# Fitting a nanobody to a SnoaL-like protein

How do you cover a cluster of oily side chains without stranding the polar groups beside them? That is the problem posed by our target, a SnoaL-like domain-containing protein from Streptosporangiales. Its site mixes aromatic rings and leucines with acids, arginine and backbone that needs hydrogen-bond partners.

Here is the target: MKEHMMSREVAKEPRDLSRLFFERVNAGDVGGVVELFEPDAVSRFPDGTLAVGHDQLRAAFEELVASGVEFSAVDDRPSLVNGDLAMTSRHLPIGDVPVEVARRQADGSWRWVLDWANVLTS

And here is our starting nanobody: QVKLEESGGGLVQAGRSLRLSCAASEHAFRLDYMGWFRQAPGKERESVAVIRTSDGRTSYADSVKGRFTISRDNAKKTLYLQMNSLKPEDTAVYYCAAELSLPGFFASWGQGTQVTVSS

Co-folded model of the target and the binder:
Amino acid sequence: MKEHMMSREVAKEPRDLSRLFFERVNAGDVGGVVELFEPDAVSRFPDGTLAVGHDQLRAAFEELVASGVEFSAVDDRPSLVNGDLAMTSRHLPIGDVPVEVARRQADGSWRWVLDWANVLTS
Amino acid sequence: QVKLEESGGGLVQAGRSLRLSCAASEHAFRLDYMGWFRQAPGKERESVAVIRTSDGRTSYADSVKGRFTISRDNAKKTLYLQMNSLKPEDTAVYYCAAELSLPGFFASWGQGTQVTVSS
Repeated sequence: MKEHMMSREVAKEPRDLSRLFFERVNAGDVGGVVELFEPDAVSRFPDGTLAVGHDQLRAAFEELVASGVEFSAVDDRPSLVNGDLAMTSRHLPIGDVPVEVARRQADGSWRWVLDWANVLTS
Repeated sequence: QVKLEESGGGLVQAGRSLRLSCAASEHAFRLDYMGWFRQAPGKERESVAVIRTSDGRTSYADSVKGRFTISRDNAKKTLYLQMNSLKPEDTAVYYCAAELSLPGFFASWGQGTQVTVSS
């Protein structure tokens, strides 16, 4: 059944994930934000806490959306791709290094599986 | 709505000082990073100063180190940029930004305030 897929754009490339995340947060679409992650995805937030799976990710993103902050996407992420896995990272001016891993789905779209806000603090 | 409002820009002689202010909503003030960026005519926007909200660590562009200081007033929800020993090359529109590191890096911008440094 593809009813969900027909109602939202999917990430056709790994780099689409950040754009869709930003657009859906700004639109208040928490369900759409969560859909950018695999059901078992893990995010480590800047304060070191973990969100494991869609229920915990939803709770975190509901709080972000409720804040009313609007964002502009910054497309500055080189991707390293091997088969069905893509890794993105960048070096922030303050020295922090976020890392994300995405995986290709059976329908050819991409979803995040791991999101580590700053790998230099663990 | 969450807004960032810059103020304090203007025309100033080289060698003088200026302090920029950025009024932020409580939610924007609690994001992962806050910072100042600038864009001169015909140039790309560049990071000037950034502060990490969790521990107050700062970072500066090489061109402003020792002259500019970023700071926060938590009670007033205000970000500052103290600009000393101003040079004509500091002329730009200055933007306050609040940034989030989840997933990828995103920024929210104010409208900007013009700083013009005359020799």

We number each chain sequentially, without an antibody numbering scheme. Every structure and outcome we discuss is computed, and none is measured at the bench.

At the outset, the binder's CDR3 loop lies against target Phe21, Phe22, Phe71 and Trp112, while CDR1 and CDR2 meet the target loop around Ile94 and Asp96. Each mutant changes the binder and is compared with the current lead, the best design so far.

## Asp32→Thr and Leu100→Phe

Were the binder to take on Asp32→Thr and Leu100→Phe, the predicted result would be weaker binding. In the lead, CDR1's Asp32 rests on target Pro46, and CDR3's Leu100 on target Leu64 and Phe71. The mutant has no reliable pose, so we cannot say which change hurts.

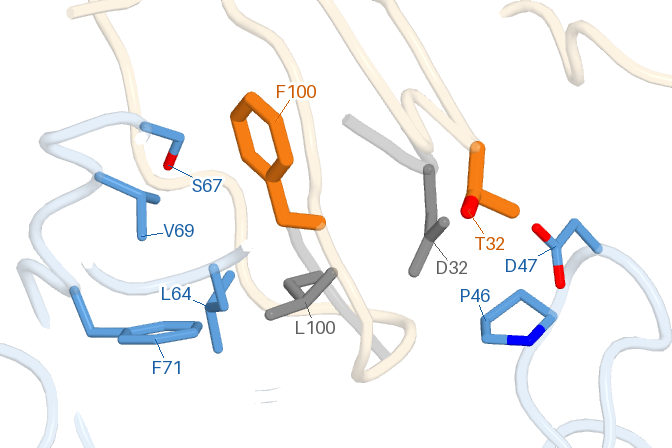
Asp32→Thr and Leu100→Phe near target Pro46, Leu64 and Phe71, with old side chains gray, new ones orange and target residues blue. Each close-up shows one of several predicted models, with close polar atoms joined by dashes; the discussion ignores those that don't recur across predictions.

## Phe105→Tyr

Next comes Phe105→Tyr in CDR3, and its predicted consequence is a gain in binding. The ring stays against target Arg90 and Leu92, and the residue now also touches target Val74 and pairs with its backbone. The added hydroxyl has no evident partner, so the benefit may come from how the loop settles. We keep Tyr105.

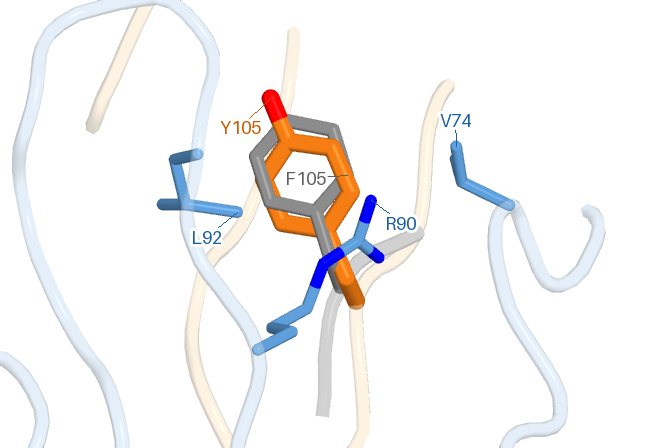
Phe105→Tyr with target Val74, Arg90 and Leu92.

## Ser101→Ile

Ask how Ser101→Ile binds, and the prediction is far less strongly than the current lead. This CDR3 serine only grazes target Pro46, Leu92, Pro98 and Ala117, yet with isoleucine no convincing complex emerges. Perhaps the loop needs a small residue here to hold its shape.

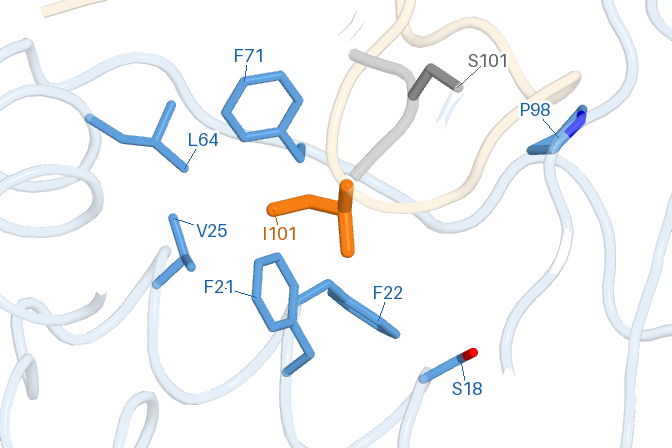
Ser101→Ile laid onto the earlier design's pose, near target Phe21, Leu64 and Phe71.

## Ala107→Ile

Think of Ala107→Ile as a predicted upgrade. The CDR3 alanine pairs with the backbone of target Ser72, and isoleucine extends that pairing to Ala73. Binder Tyr105 gains a backbone bond to target Asp75, and Trp109 one to target Ser72, though binder Leu31 leaves target Phe71. Isoleucine favors extended backbone, which plausibly helps it lie along this target strand. Ile107 stays.

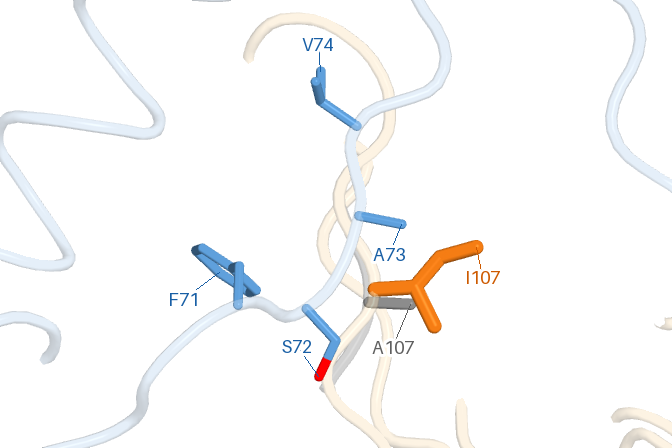
Ala107→Ile beside target Ser72, Ala73 and Val74.

## Ser108→Lys

Were we to make Ser108→Lys, we would expect a large loss of binding. This CDR3 serine hydrogen-bonds to the backbone of target Glu70 and sits against Phe71. Lysine merely brushes Glu70, and the binder's Tyr105 loses its backbone bond to target Asp75. A nearby acid evidently does not guarantee a salt bridge.

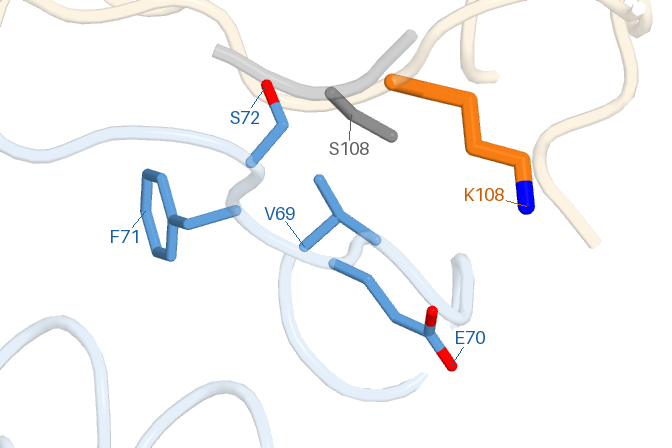
Ser108→Lys near target Glu70 and Phe71.

## Tyr33→His and Leu102→Asn

For Tyr33→His with Leu102→Asn, the computed consequence is stronger binding. In CDR1, histidine keeps tyrosine's contact with target Ile94 but gives up Leu92 and Asp96. In CDR3, Leu102 lies against target Ser43, Phe45, Asp115 and Ala117, whereas asparagine hydrogen-bonds to Asp115 and the backbone of Arg44. An amide seems suited to these polar neighbors, but we cannot divide the credit. Both changes go forward.

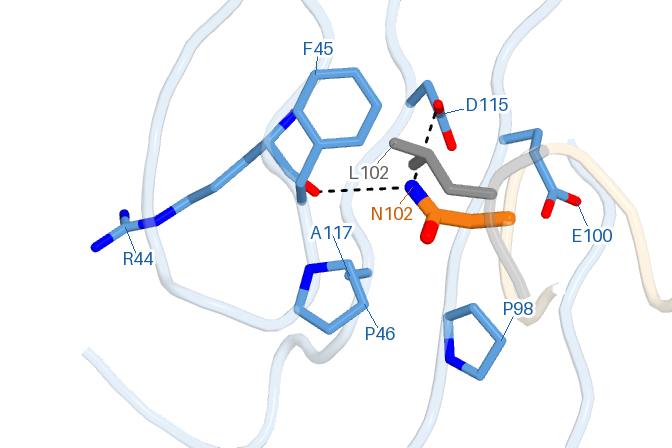
Leu102→Asn among target Arg44, Phe45, Asp115 and Ala117.

## Ser101→Arg and Phe106→Ser

The mutant carrying Ser101→Arg and Phe106→Ser is predicted to bind far less strongly than the current lead. It enlarges the lightly touching Ser101 and removes a CDR3 ring that nestles against target Ser18, Phe21, Phe22 and Phe71. No dependable pose results, and either crowding or lost hydrophobic contact could be responsible.

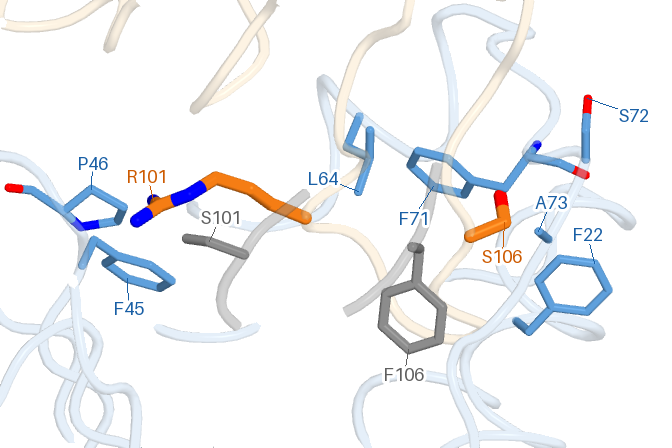
Ser101→Arg and Phe106→Ser laid onto the earlier design's pose, near target Phe22, Pro46 and Phe71.

## Pro103→Arg

Consider Pro103→Arg a major downgrade to predicted binding. This CDR3 proline sits among target Phe21, Phe37, Phe61, Trp112 and Asp115. Arginine forms a salt bridge with Asp115, but in a different pose that abandons Phe37, Phe61 and Trp112. A charge pair seems poor compensation for a compact ring in an aromatic pocket.

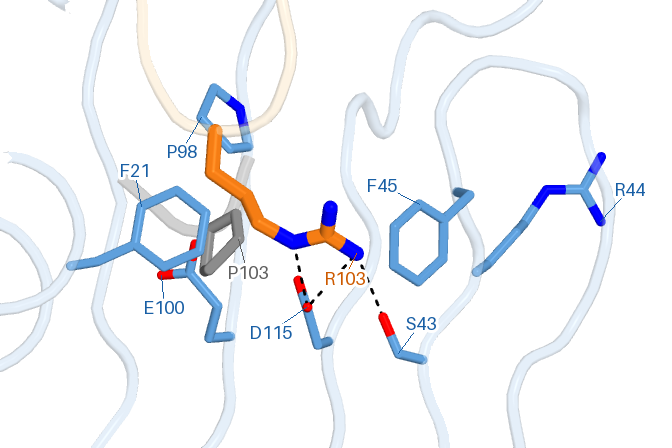
Pro103→Arg with target Phe21, Phe45 and Asp115.

## Arg30→Gly

Were the binder to take on Arg30→Gly, predicted binding would stay about the same. The CDR1 arginine forms a salt bridge with target Glu63, while glycine makes no lasting contact. That bridge apparently contributes little, perhaps because water competes for both charges. The lead keeps Arg30.

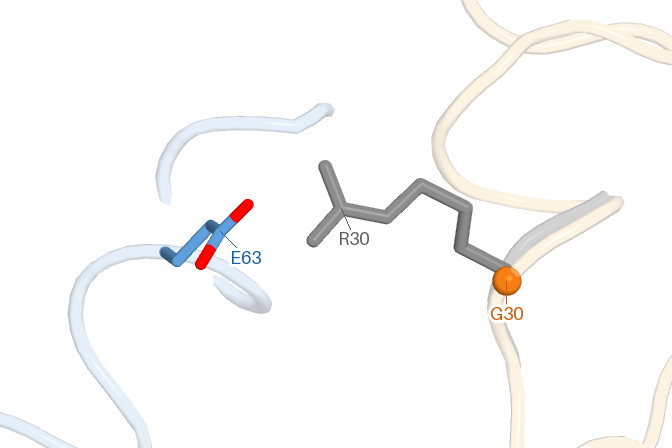
Arg30→Gly beside target Glu63.

## Leu100→Met and Pro103→His

Now take Leu100→Met with Pro103→His, whose predicted consequence is a large loss. Methionine retains target Leu64 and Phe71 but misses Phe21. Histidine hydrogen-bonds to target Asp115 but loses Phe61. The pose shifts, and the salt bridge from binder Arg52 to target Asp96 breaks. Either change could be unseating the loop.

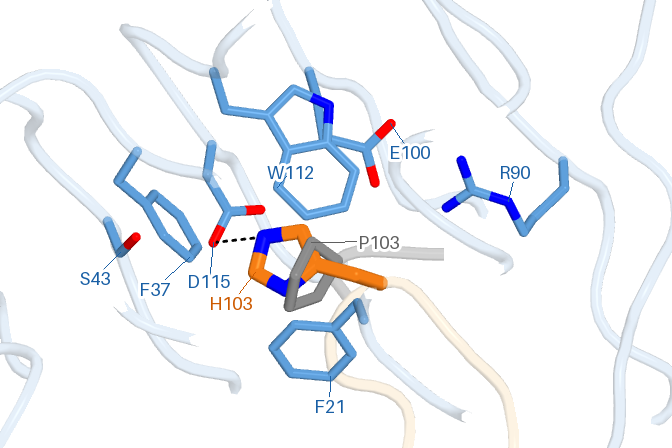
Pro103→His among target Phe21, Phe37, Trp112 and Asp115.

## Thr58→Leu

With Thr58→Leu, the binder is expected to hold about as strongly as the current lead. Both side chains at this CDR2 position just skim target Ile94, so the extra hydrophobic surface probably has little to cover. We stay with threonine.

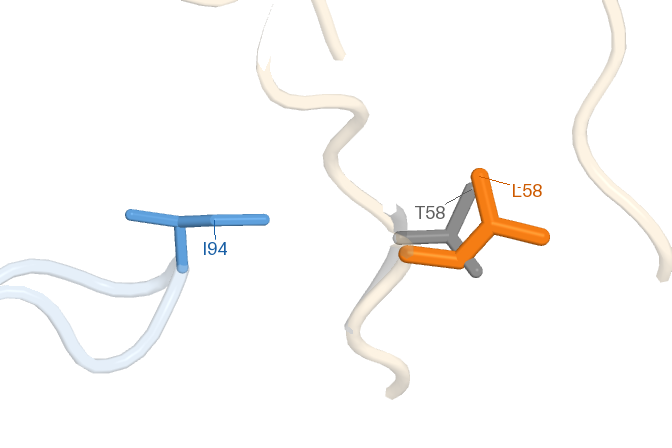
Thr58→Leu near target Ile94.

## Leu100→Phe and Ser108→Ala

Think of Leu100→Phe with Ser108→Ala as a steep predicted downgrade. Phenylalanine touches target Leu64 and Phe71 but loses Phe21. Alanine cannot make serine's hydrogen bond to target Glu70, and binder Ile107 loses its backbone pairing with target Ser72. The blame is unresolved, although both replacements of Ser108 lose that serine's bond and weaken the neighboring backbone pairing.

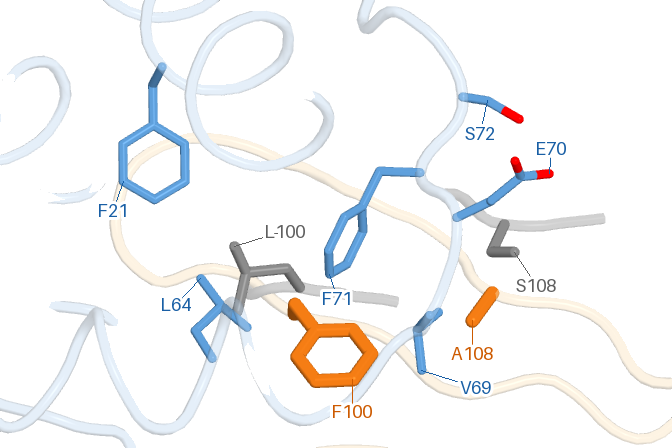
Leu100→Phe and Ser108→Ala near target Phe21, Leu64, Glu70 and Phe71.

## Ser59→Met and Pro103→Leu

Were we to combine Ser59→Met and Pro103→Leu, predicted binding would fall sharply. CDR2's Ser59 touches target Ile94 and hydrogen-bonds to the backbone of Pro93, a bond methionine's side chain cannot donate. Leucine keeps position 103 hydrophobic but lacks proline's rigidity. With no credible pose, both remain suspects.

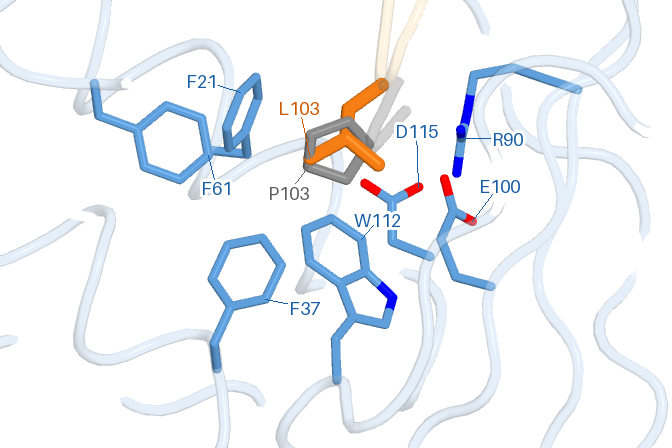
Pro103→Leu among target Phe21, Phe37, Phe61 and Trp112.

## Asn102→Phe

For Asn102→Phe, the modelled consequence is much weaker binding. Phenylalanine's ring cannot reproduce asparagine's hydrogen bonds to target Asp115 and Arg44, and the mutant finds no trustworthy pose. Since the smaller leucine does dock from this position, bulk probably matters as well as polarity.

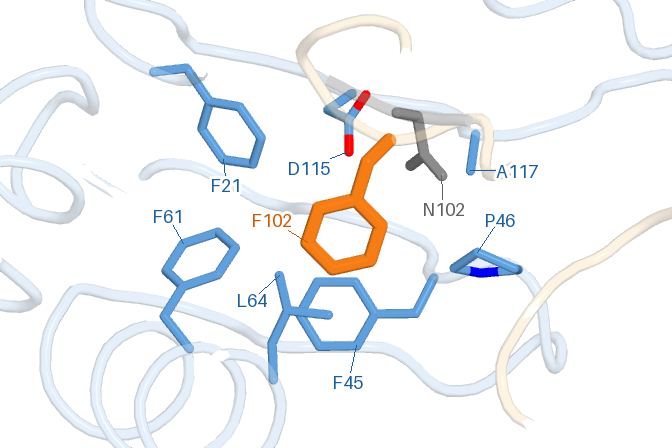
Asn102→Phe near target Phe45, Asp115 and Ala117.

## Phe106→Leu

Assess Phe106→Leu, and the mutant is predicted to bind more strongly than the current lead. Leucine keeps target Phe21, Phe22 and Phe71, lets go of Ser18, and adds Val25 and Val74. A branched side chain may fit this hydrophobic hollow better than a flat ring. Leu106 joins the lead.

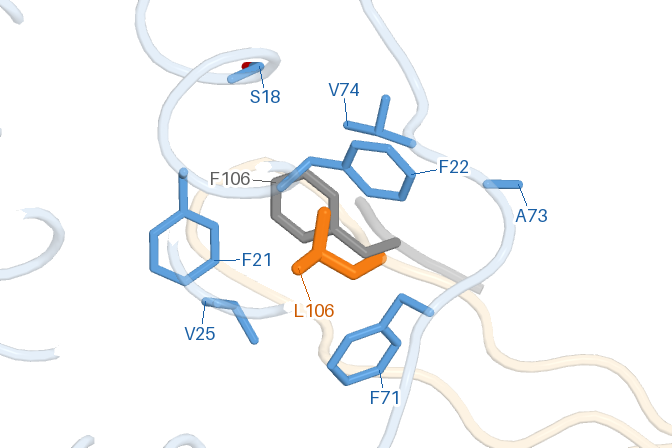
Phe106→Leu among target Phe21, Phe22, Val25, Phe71 and Val74.

## Pro103→Gln and Leu106→Phe

Count Pro103→Gln with Leu106→Phe as a large downgrade to expected binding. Glutamine keeps the target's aromatic contacts and hydrogen-bonds to Asp115. The restored phenylalanine loses target Phe21, Val25 and Val74, and binder Tyr105 parts from target Asp75. We already know the predictions prefer Leu106, so glutamine cannot take all the blame.

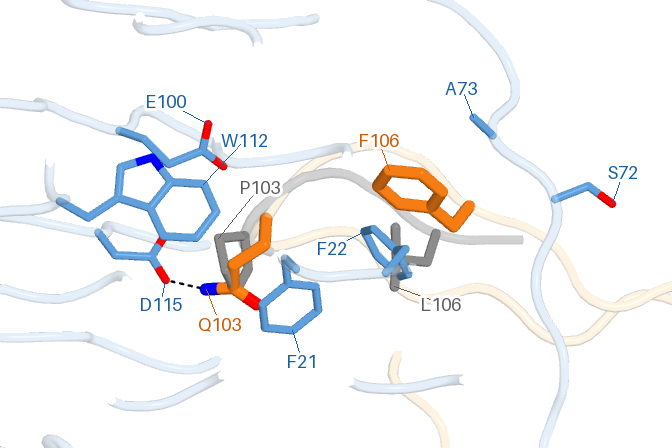
Pro103→Gln and Leu106→Phe near target Phe21, Phe22, Trp112 and Asp115.

## Gly104→Glu

Were the binder to adopt Gly104→Glu, we would expect little difference in binding. The CDR3 glycine bonds through its backbone to target Glu100. Glutamate instead forms salt bridges with target Arg77 and Arg90 and a hydrogen bond to Ser18, while binder Tyr105 loses target Asp75. Gains and losses seem to cancel, and glycine stays.

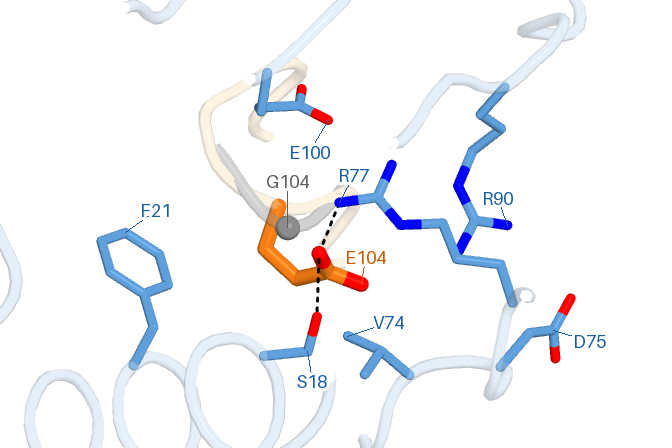
Gly104→Glu with target Ser18, Arg77 and Arg90.

## Glu99→Ile

Take Glu99→Ile, and the predicted consequence is a loss of binding. This CDR3 glutamate scarcely reaches target Pro93, and isoleucine makes no persistent contact. Yet the binder's framework Phe37 loses target Pro93, its Ser54 loses target Asp47, and its Leu100 loses target Leu64. Glutamate may help indirectly, by positioning the loop.

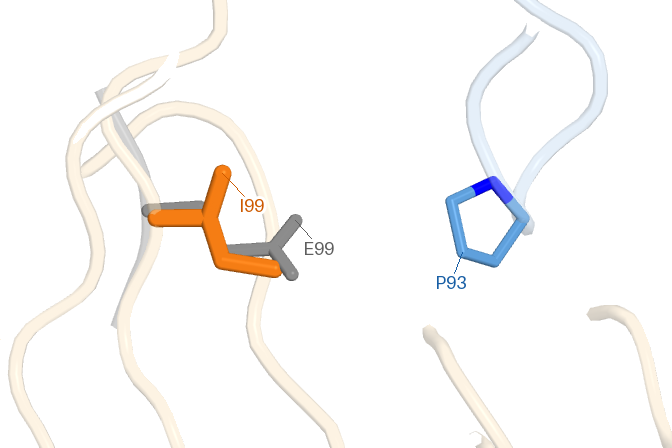
Glu99→Ile near target Pro93.

## What this target wants from a binder

Our best design carries Tyr33→His, Leu102→Asn, Phe105→Tyr, Phe106→Leu and Ala107→Ile. It has a confidently modelled interface and is predicted to bind far better than the starting nanobody.

Here is its sequence: QVKLEESGGGLVQAGRSLRLSCAASEHAFRLDHMGWFRQAPGKERESVAVIRTSDGRTSYADSVKGRFTISRDNAKKTLYLQMNSLKPEDTAVYYCAAELSNPGYLISWGQGTQVTVSS

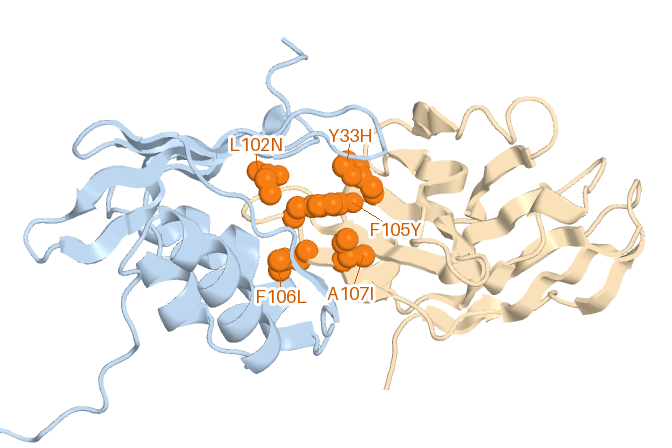
The whole final complex, with the target pale blue, the binder pale orange and side chains that differ from the start as orange spheres.

The predictions favor a CDR3 that meets the target's aromatic cluster with modestly sized hydrophobic residues: Leu100, Pro103 and Leu106. Every mutant replacing Leu100 or Pro103 fares worse, although only Pro103→Arg is tested alone.

Around that core, they favor well-placed hydrogen bonds. The binder's Asn102 offers an amide to target Asp115 and the Arg44 backbone. Its Tyr105 and Ile107 pair with the target backbone from Ser72 to Asp75, and its small Ser108 bonds to target Glu70. A second patch sets binder His33, Val50, Arg52 and Ser59 against the target loop from Pro93 to Asp96.

The predictions disfavor bulk at binder position 101, an aromatic ring at 102, lysine at 108 and isoleucine at 99, while positions 30, 58 and 104 tolerate the changes tried. New salt bridges bring no predicted gain here, so aim first for a close hydrophobic fit with the backbone pairing intact.